# Nanobody variants against an ECF sigma factor

The target was the bacterial RNA polymerase sigma-24 subunit, ECF subfamily.

Target sequence: MREEILFLAYKPLLFKYLKMLYIPEIDFEDFKQEGEIALLEVLRRYDSQKGNLSGYVKKALYYRLLRIREKLKGKDLYLEGNNVSYEAFEEEIMIKFIDFSKLSKREKQIIILIFYSRHSEREVAKYLGISRSSVKIYKKRALNKLKN

Starting nanobody, numbered sequentially: QVQLVESGGGLVQAGGSLRLSCAASGSGYYFDLMGWYRQAPGKQRELVAAITILGDTKYADSVKGRFTISRGNAKNTVYLQMNSLSVEDTAVYYCAATERLHKIERVTEESFDYWGQGTQVTVSS

Predicted structure:
Amino acid sequence: MREEILFLAYKPLLFKYLKMLYIPEIDFEDFKQEGEIALLEVLRRYDSQKGNLSGYVKKALYYRLLRIREKLKGKDLYLEGNNVSYEAFEEEIMIKFIDFSKLSKREKQIIILIFYSRHSEREVAKYLGISRSSVKIYKKRALNKLKN
Amino acid sequence: QVQLVESGGGLVQAGGSLRLSCAASGSGYYFDLMGWYRQAPGKQRELVAAITILGDTKYADSVKGRFTISRGNAKNTVYLQMNSLSVEDTAVYYCAATERLHKIERVTEESFDYWGQGTQVTVSS
């Protein structure tokens, strides 16, 4: 599923923000757990017609984490002008944390075509010259390998 | 909307090298196919090189061994490394892209939905 691979891909950005925004007044594991939920919600709400995914996630996730932090403190959300240094490597971070070396050639192709290029399993099957059942099997195997 | 922005063009002596860059914005997805076309004055626009999201490449015969297309680390960025340039390489170079699936061997000008404004490359003798 597109959501699963994107979550794994953006997990490093989440952890960068968690460490940057963390304060000792809150429990880090609570902050992390709420942050993971927030990342999922951000990815689910993304509308591709409103801009690129990484720019949307960067902005939306940051503000949601600020709100979570203030909620965990028991305070209203406090916003300061933060200049968070976001390099043009957001997509590079995403690619780096997906360990394609764990995947077979076919599994890598299928992850890229389904989740990065957002093609259907039917389109991918036709393009690669394999059955739709095979695409589903390779996708499942790849996602299993990427969980570990 | 999708915008493709080329950079890296300019004036270079024959035998020299240039690196062209193209960055895409306005798409939430990776492009399946990106490429470079060129058009010299009075000539038809021709393919220089293309690359798929899976890394398959195609080159015009006239540039094989001298030019290398690659995808950048940033999403929807493509480069063209041009070595051993000659006067015949003088042209406006255009970045092109599509979100449609294409086999690299079937790439034509009609494969591409989005085009940049072009960057001038001039090779002096």

All structures and binding outcomes described here were predicted, and none came from measurement.

## CDR1 and the target loop at Arg118 and His119

The first mutant carried Asp32Ser in CDR1, where aspartate had hydrogen-bonded to target Ser117 and His119 and rested against the histidine. The modelled interaction got stronger, and this mutant became the baseline, the design on which further replacements were made. Ser32 kept the bond to His119, and the nanobody shifted so that its Glu99 gained a backbone hydrogen bond to the same residue. A small, neutral side chain may have suited this spot better than a carboxylate, which is costly to remove from water.

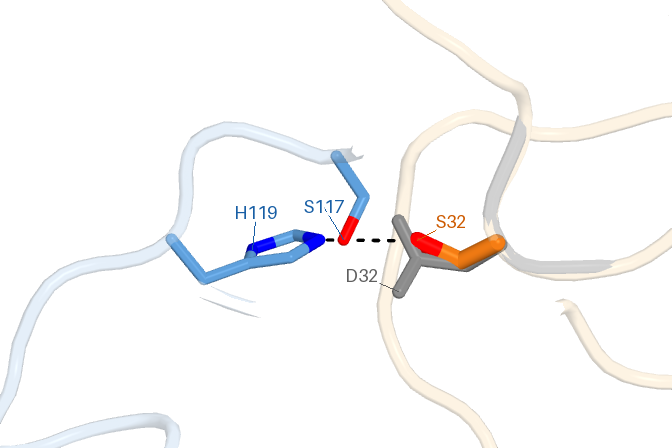
Asp32Ser beside target Ser117 and His119, with the old side chain in gray, the new one in orange and target residues in blue. In every panel, a dashed line is a polar contact in that particular model; the text follows the consensus of the predictions, so the two can differ.

Tyr29Lys in CDR1 was next combined with His102Val in CDR3. The tyrosine had lain against target Arg118, and the histidine had made a backbone hydrogen bond to target Tyr127. The pair was predicted to boost binding and was carried forward. In an adjusted pose, Lys29 touched target Ser117 as well as Arg118, while Val102 preserved the backbone bond. Neither replacement could be credited separately.

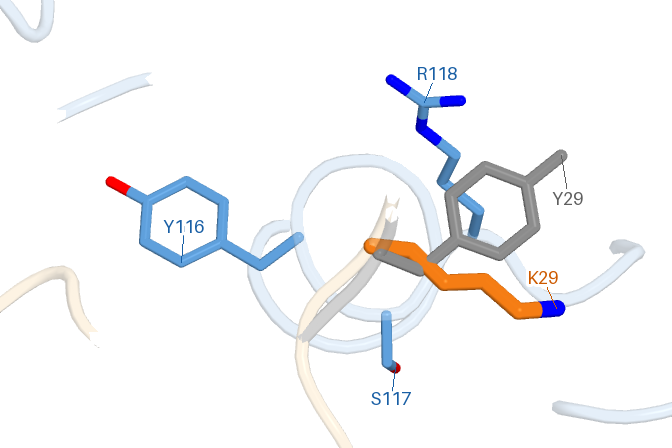
Tyr29Lys with target Tyr116, Ser117 and Arg118.

## CDR2, CDR3 and the target helices

Leu101Asp replaced a CDR3 leucine that had nestled against target His119, Glu123 and Tyr127. It was predicted to destabilize the complex severely, so leucine was retained. The mutant could not be placed reliably on the target. Aspartate probably removed useful nonpolar contact with the two rings while bringing a negative charge close to Glu123.

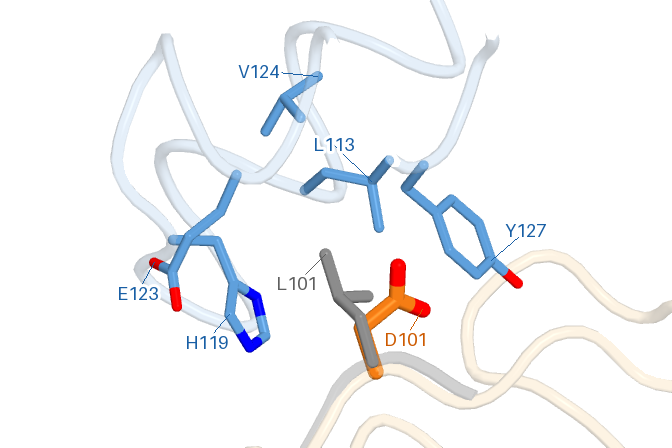
Leu101Asp overlaid on the baseline pose, near target His119, Glu123 and Tyr127.

Another mutant paired Leu101Lys, at the same site, with Leu54Phe in CDR2, where leucine had contacted target Gln109, Ile112 and Leu113. The modelled interaction became far weaker, and neither replacement was kept. No dependable binding geometry emerged. A charge at position 101 or a bulky ring at position 54 could each have disrupted a close nonpolar fit.

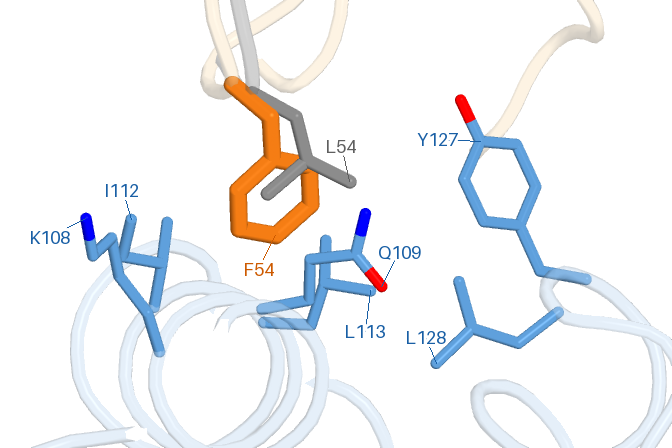
Leu54Phe overlaid on the baseline pose, near target Gln109, Ile112 and Leu113.

Lys103Arg exchanged one basic CDR3 residue for another. The lysine had leaned on target Tyr127 and hydrogen-bonded to its backbone. This replacement was predicted to be neutral, and the baseline kept lysine. Although the pose moved, arginine reproduced both interactions, which plausibly explained the similar result.

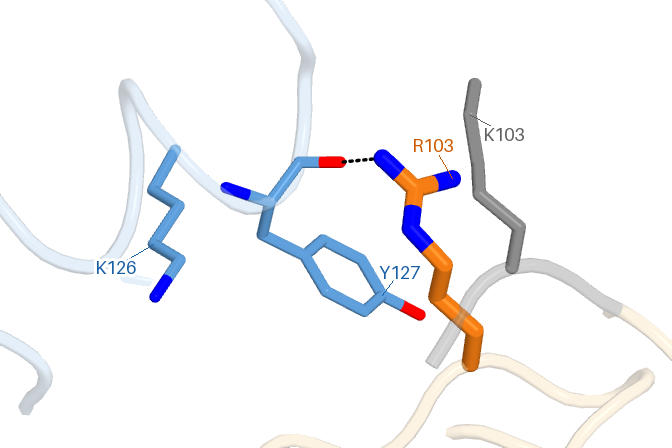
Lys103Arg beside target Lys126 and Tyr127.

Leu101Val and Lys103Val together altered the leucine adjoining target His119, Glu123 and Tyr127 and the lysine bonded to the Tyr127 backbone. Predicted binding was greatly diminished, and the mutant was set aside. Its position on the target was uncertain. Valine is short and branches near the backbone, so it may have failed to reach the surface covered by Leu101, although a contribution from position 103 could not be excluded.

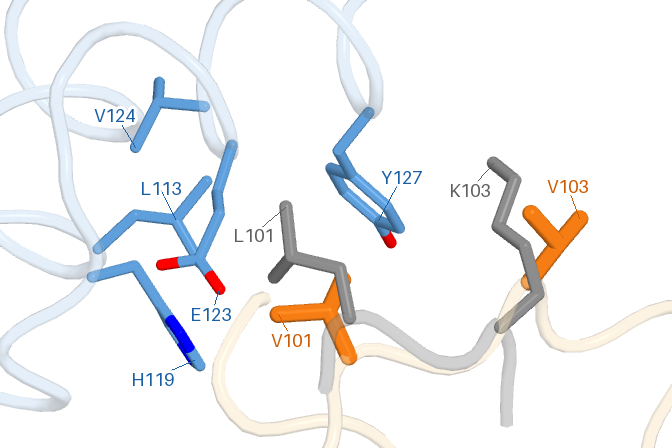
Leu101Val and Lys103Val with target residues including His119, Glu123 and Tyr127.

In CDR2, Leu54Ile changed the branching of the side chain that met target Gln109, Ile112 and Leu113. The modelled interaction was about as strong as before, and Leu54 stayed. Isoleucine reached the same residues from a shifted pose, suggesting that this helical patch accepted either aliphatic shape.

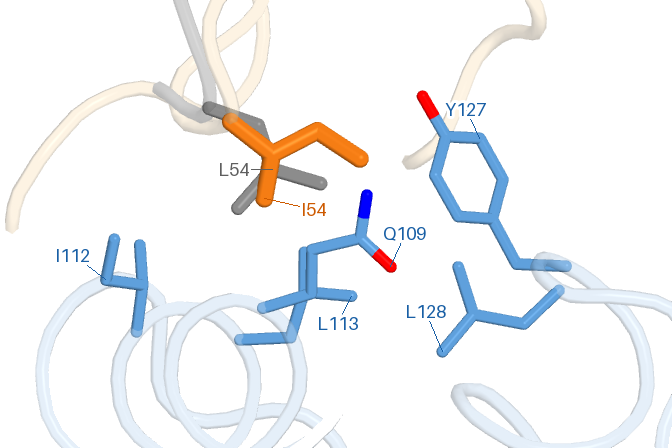
Leu54Ile with target residues including Gln109, Ile112 and Leu113.

## Around target Tyr116 to His119

Tyr30Thr in CDR1 was tested with Ile53Leu in CDR2. In the baseline, Tyr30 lay against target Tyr116 and shared a backbone-to-backbone hydrogen bond with it, while Ile53 touched target Ile112 and Ser117. The combination was predicted to be deleterious and was not adopted. The pose shifted, with Thr30 preserving both interactions and Leu53 touching only Ile112. Altered shape at either position may have worsened the fit, but the contacts did not establish a cause.

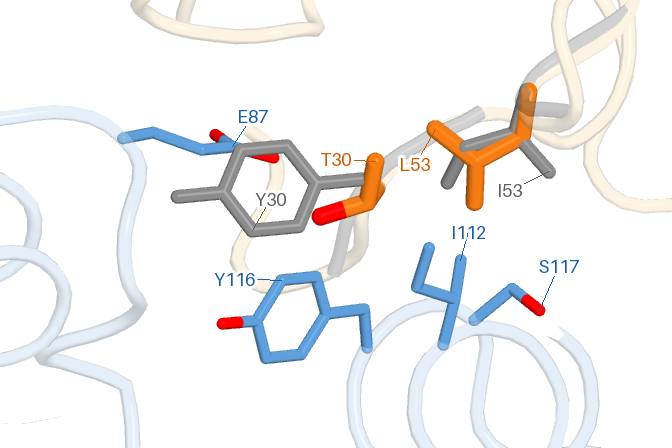
Tyr30Thr and Ile53Leu with target Glu87, Ile112, Tyr116 and Ser117.

Gly28Ser added a side chain to a CDR1 residue whose backbone had hydrogen-bonded to target Arg118. Predicted binding was essentially unchanged, and glycine remained. Ser28 only grazed target Glu92 and Arg118, and the repositioned nanobody lost the contact between its Ile53 and target Ser117. Neither that contact nor the glycine's bond appeared indispensable.

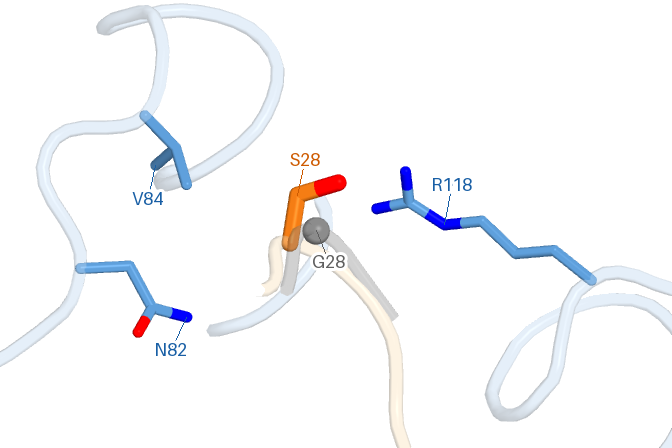
Gly28Ser with target Asn82, Val84 and Arg118.

Glu99Asn shortened and neutralized a CDR3 residue that had made a backbone hydrogen bond to target His119. The replacement was predicted to stabilize the complex and entered the baseline. Asn99 kept that bond and added one to the backbone of target Ser117. As the pose adjusted, framework Lys75 of the nanobody met target Tyr116, while Ile53 lost contact with target Ser117. The gain may have come from the amide, which can donate a hydrogen bond as a carboxylate cannot, or from removal of the charge.

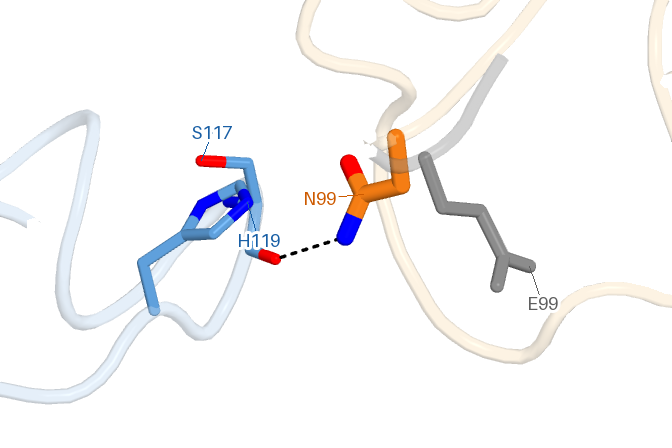
Glu99Asn beside target Ser117 and His119.

## The Arg118 and Tyr127 sides of the target site

Lys29Tyr restored the original CDR1 residue and was accompanied by Lys103Pro. Lys29 had rested on target Arg118, and Lys103 had both touched target Tyr127 and bonded to its backbone. Together they were predicted to be neutral, leaving both lysines in the baseline. Tyr29 still met Arg118, and Pro103 stayed against Tyr127 without the hydrogen bond. That bond therefore seemed dispensable, unless the two replacements had offsetting effects.

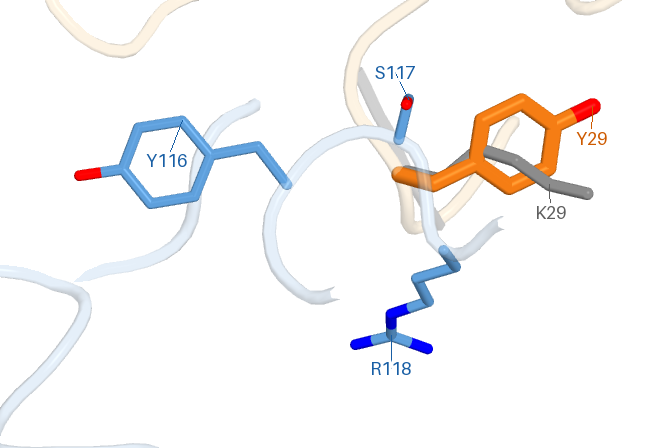
Lys29Tyr with target Tyr116, Ser117 and Arg118.

Leu101Thr put a smaller, more polar residue in place of the leucine lying against target His119, Glu123 and Tyr127. The modelled interaction weakened sharply, and the baseline stood. Thr101 reached His119 and Tyr127 but no longer Glu123. Elsewhere in the nanobody, Val102 lost its backbone bond to target Tyr127, and Tyr30 gained one to target Ser117. Like the aspartate mutant, this result suggested a need for leucine's length and nonpolar surface.

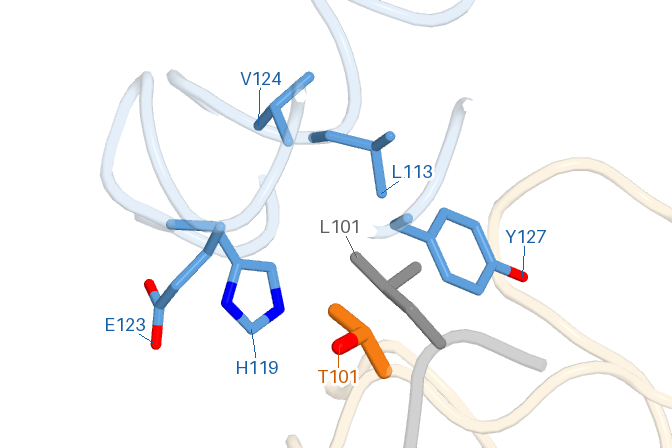
Leu101Thr with target residues including His119, Glu123 and Tyr127.

Gly28Gln and Ser32Glu enlarged two CDR1 residues. The glycine had made a backbone bond to target Arg118, whereas the serine by now only brushed target Ser117 and His119. This mutant was predicted to be strongly deleterious and was discarded. Gln28 made marginal contact with target Val84 and Arg118, Glu32 hydrogen-bonded to target Tyr127, and nanobody Val102 lost its bond to that tyrosine. An unfavorable acid at position 32 would agree with the Asp32Ser result, although the glutamine may also have contributed.

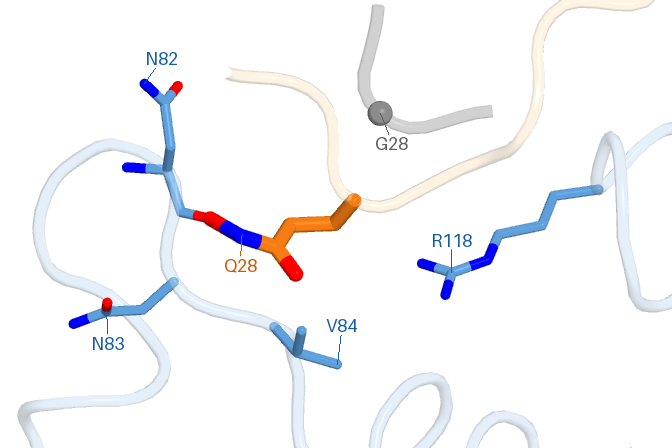
Gly28Gln with target Asn82, Asn83, Val84 and Arg118.

Gly28Ala added just a methyl group to the glycine bonded to target Arg118. The predicted stability of the complex hardly changed, and alanine was not adopted. Like serine, it lacked the hydrogen bond and only skimmed Arg118, so position 28 appeared to tolerate small side chains.

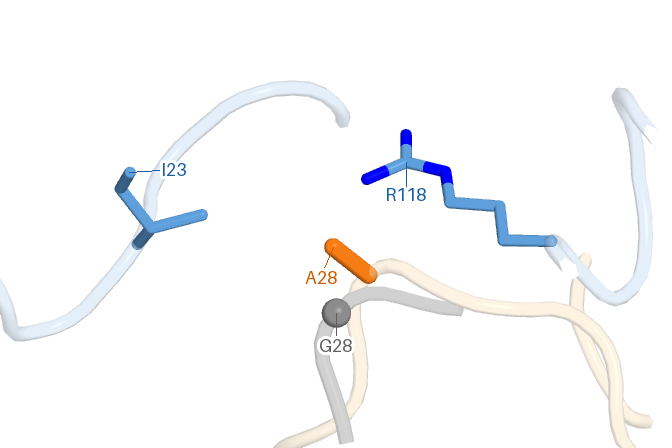
Gly28Ala with target Ile23 and Arg118.

Tyr30Ser removed the ring from the residue that lay against target Tyr116 and bonded to its backbone. The effect on binding was predicted to be negligible, and tyrosine was kept. Ser30 maintained both interactions, although nanobody Lys75 lost contact with Tyr116. Position 30 thus seemed to act largely through its main chain. This cast some suspicion on Ile53Leu in the earlier Tyr30Thr pair, though both the residue at position 30 and the baseline differed.

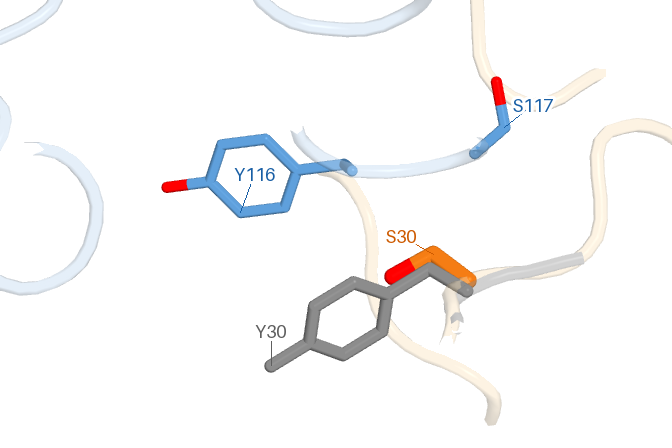
Tyr30Ser beside target Tyr116 and Ser117.

## CDR2 position 54 and the CDR3 loop

Leu54Arg was combined with Asn99Thr. The leucine had covered target Gln109, Ile112 and Leu113, and the asparagine had hydrogen-bonded to target Ser117 and His119. The pair was predicted to diminish binding greatly and was not carried forward. With no credible pose, the cause remained uncertain. Arginine may have brought charge onto a largely nonpolar patch, and threonine may have been unable to reach the Ser117 backbone.

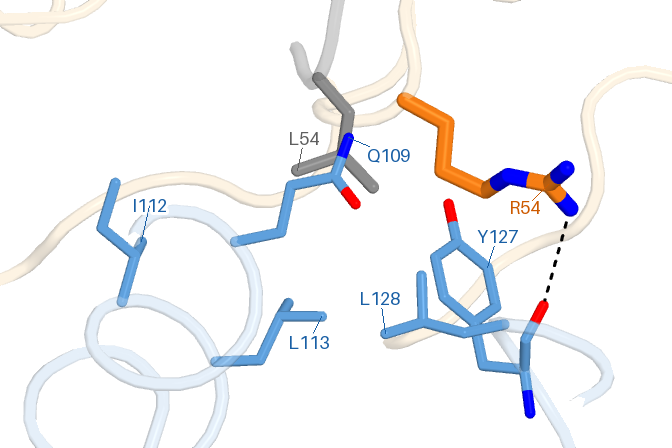
Leu54Arg with target residues including Gln109, Ile112 and Leu113.

Leu54Lys and Leu101Ile changed both the leucine at target Gln109, Ile112 and Leu113 and the one at target His119, Glu123 and Tyr127. A large destabilization was predicted, so both leucines stayed. The mutant had no well-defined placement on the target. Lysine was probably a poor match for the nonpolar patch, and isoleucine's branching may have fitted badly at position 101, but the two effects could not be separated.

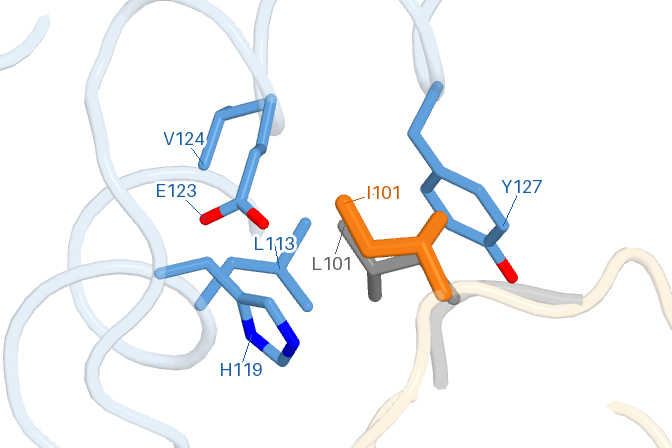
Leu101Ile overlaid on the baseline pose, near target His119, Glu123 and Tyr127.

Ile104Val trimmed a CDR3 residue that had no consistent contact with the target. It was predicted to be neutral, and isoleucine was retained. Valine likewise formed no lasting contact. Nanobody Lys75 parted from target Tyr116, and Val102 lost its backbone bond to target Tyr127, suggesting that loss of this bond alone did not explain the earlier large declines.

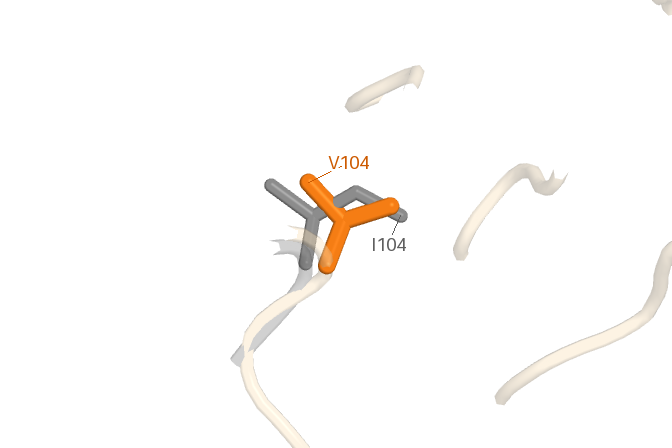
Ile104Val, with no target residue near enough to be drawn.

## The interface as a whole

The best design carried Tyr29Lys, Asp32Ser, Glu99Asn and His102Val. Its modelled interaction was far stronger than that of the starting nanobody, and its interface was predicted with moderate confidence.

Final nanobody: QVQLVESGGGLVQAGGSLRLSCAASGSGKYFSLMGWYRQAPGKQRELVAAITILGDTKYADSVKGRFTISRGNAKNTVYLQMNSLSVEDTAVYYCAATNRLVKIERVTEESFDYWGQGTQVTVSS

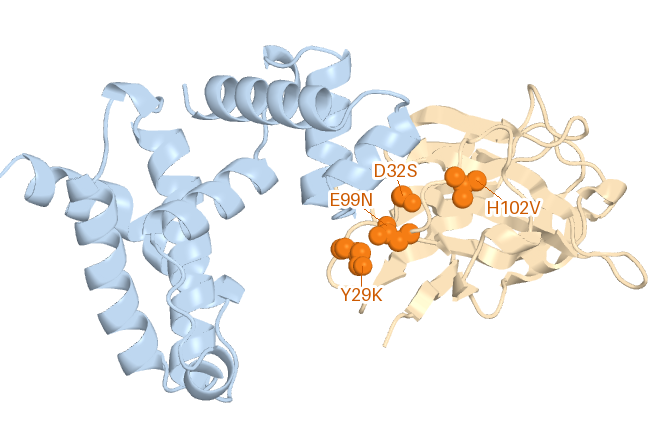
The final complex, with the target in pale blue, the nanobody in pale orange and side chains that differ from the start as orange spheres.

The predictions favored a binder that set aliphatic side chains against the target helices. The clearest preference was for leucine at binder position 101, against target His119, Glu123 and Tyr127. At position 54, leucine or isoleucine suited target Gln109, Ile112 and Leu113, and neighboring Ile53 was best left in place against target Ile112. Near target Ser117 and His119, compact, neutral polar residues were favored, namely serine at binder position 32 and asparagine at 99.

The surrounding binder positions were more permissive. Position 30 bonded to the backbone of target Tyr116 as either tyrosine or serine, position 28 accepted small residues, and positions 103 and 104 tolerated conservative replacements. Lys29, against target Arg118, and Val102, at target Tyr127, were favored as a pair, with their separate contributions unresolved.

The predictions argued against short polar or acidic residues at binder position 101 and against acids at 32 and 99. They also cautioned against basic or aromatic residues at 54 and against lysine, valine or isoleucine at 101, although that evidence came only from double mutants.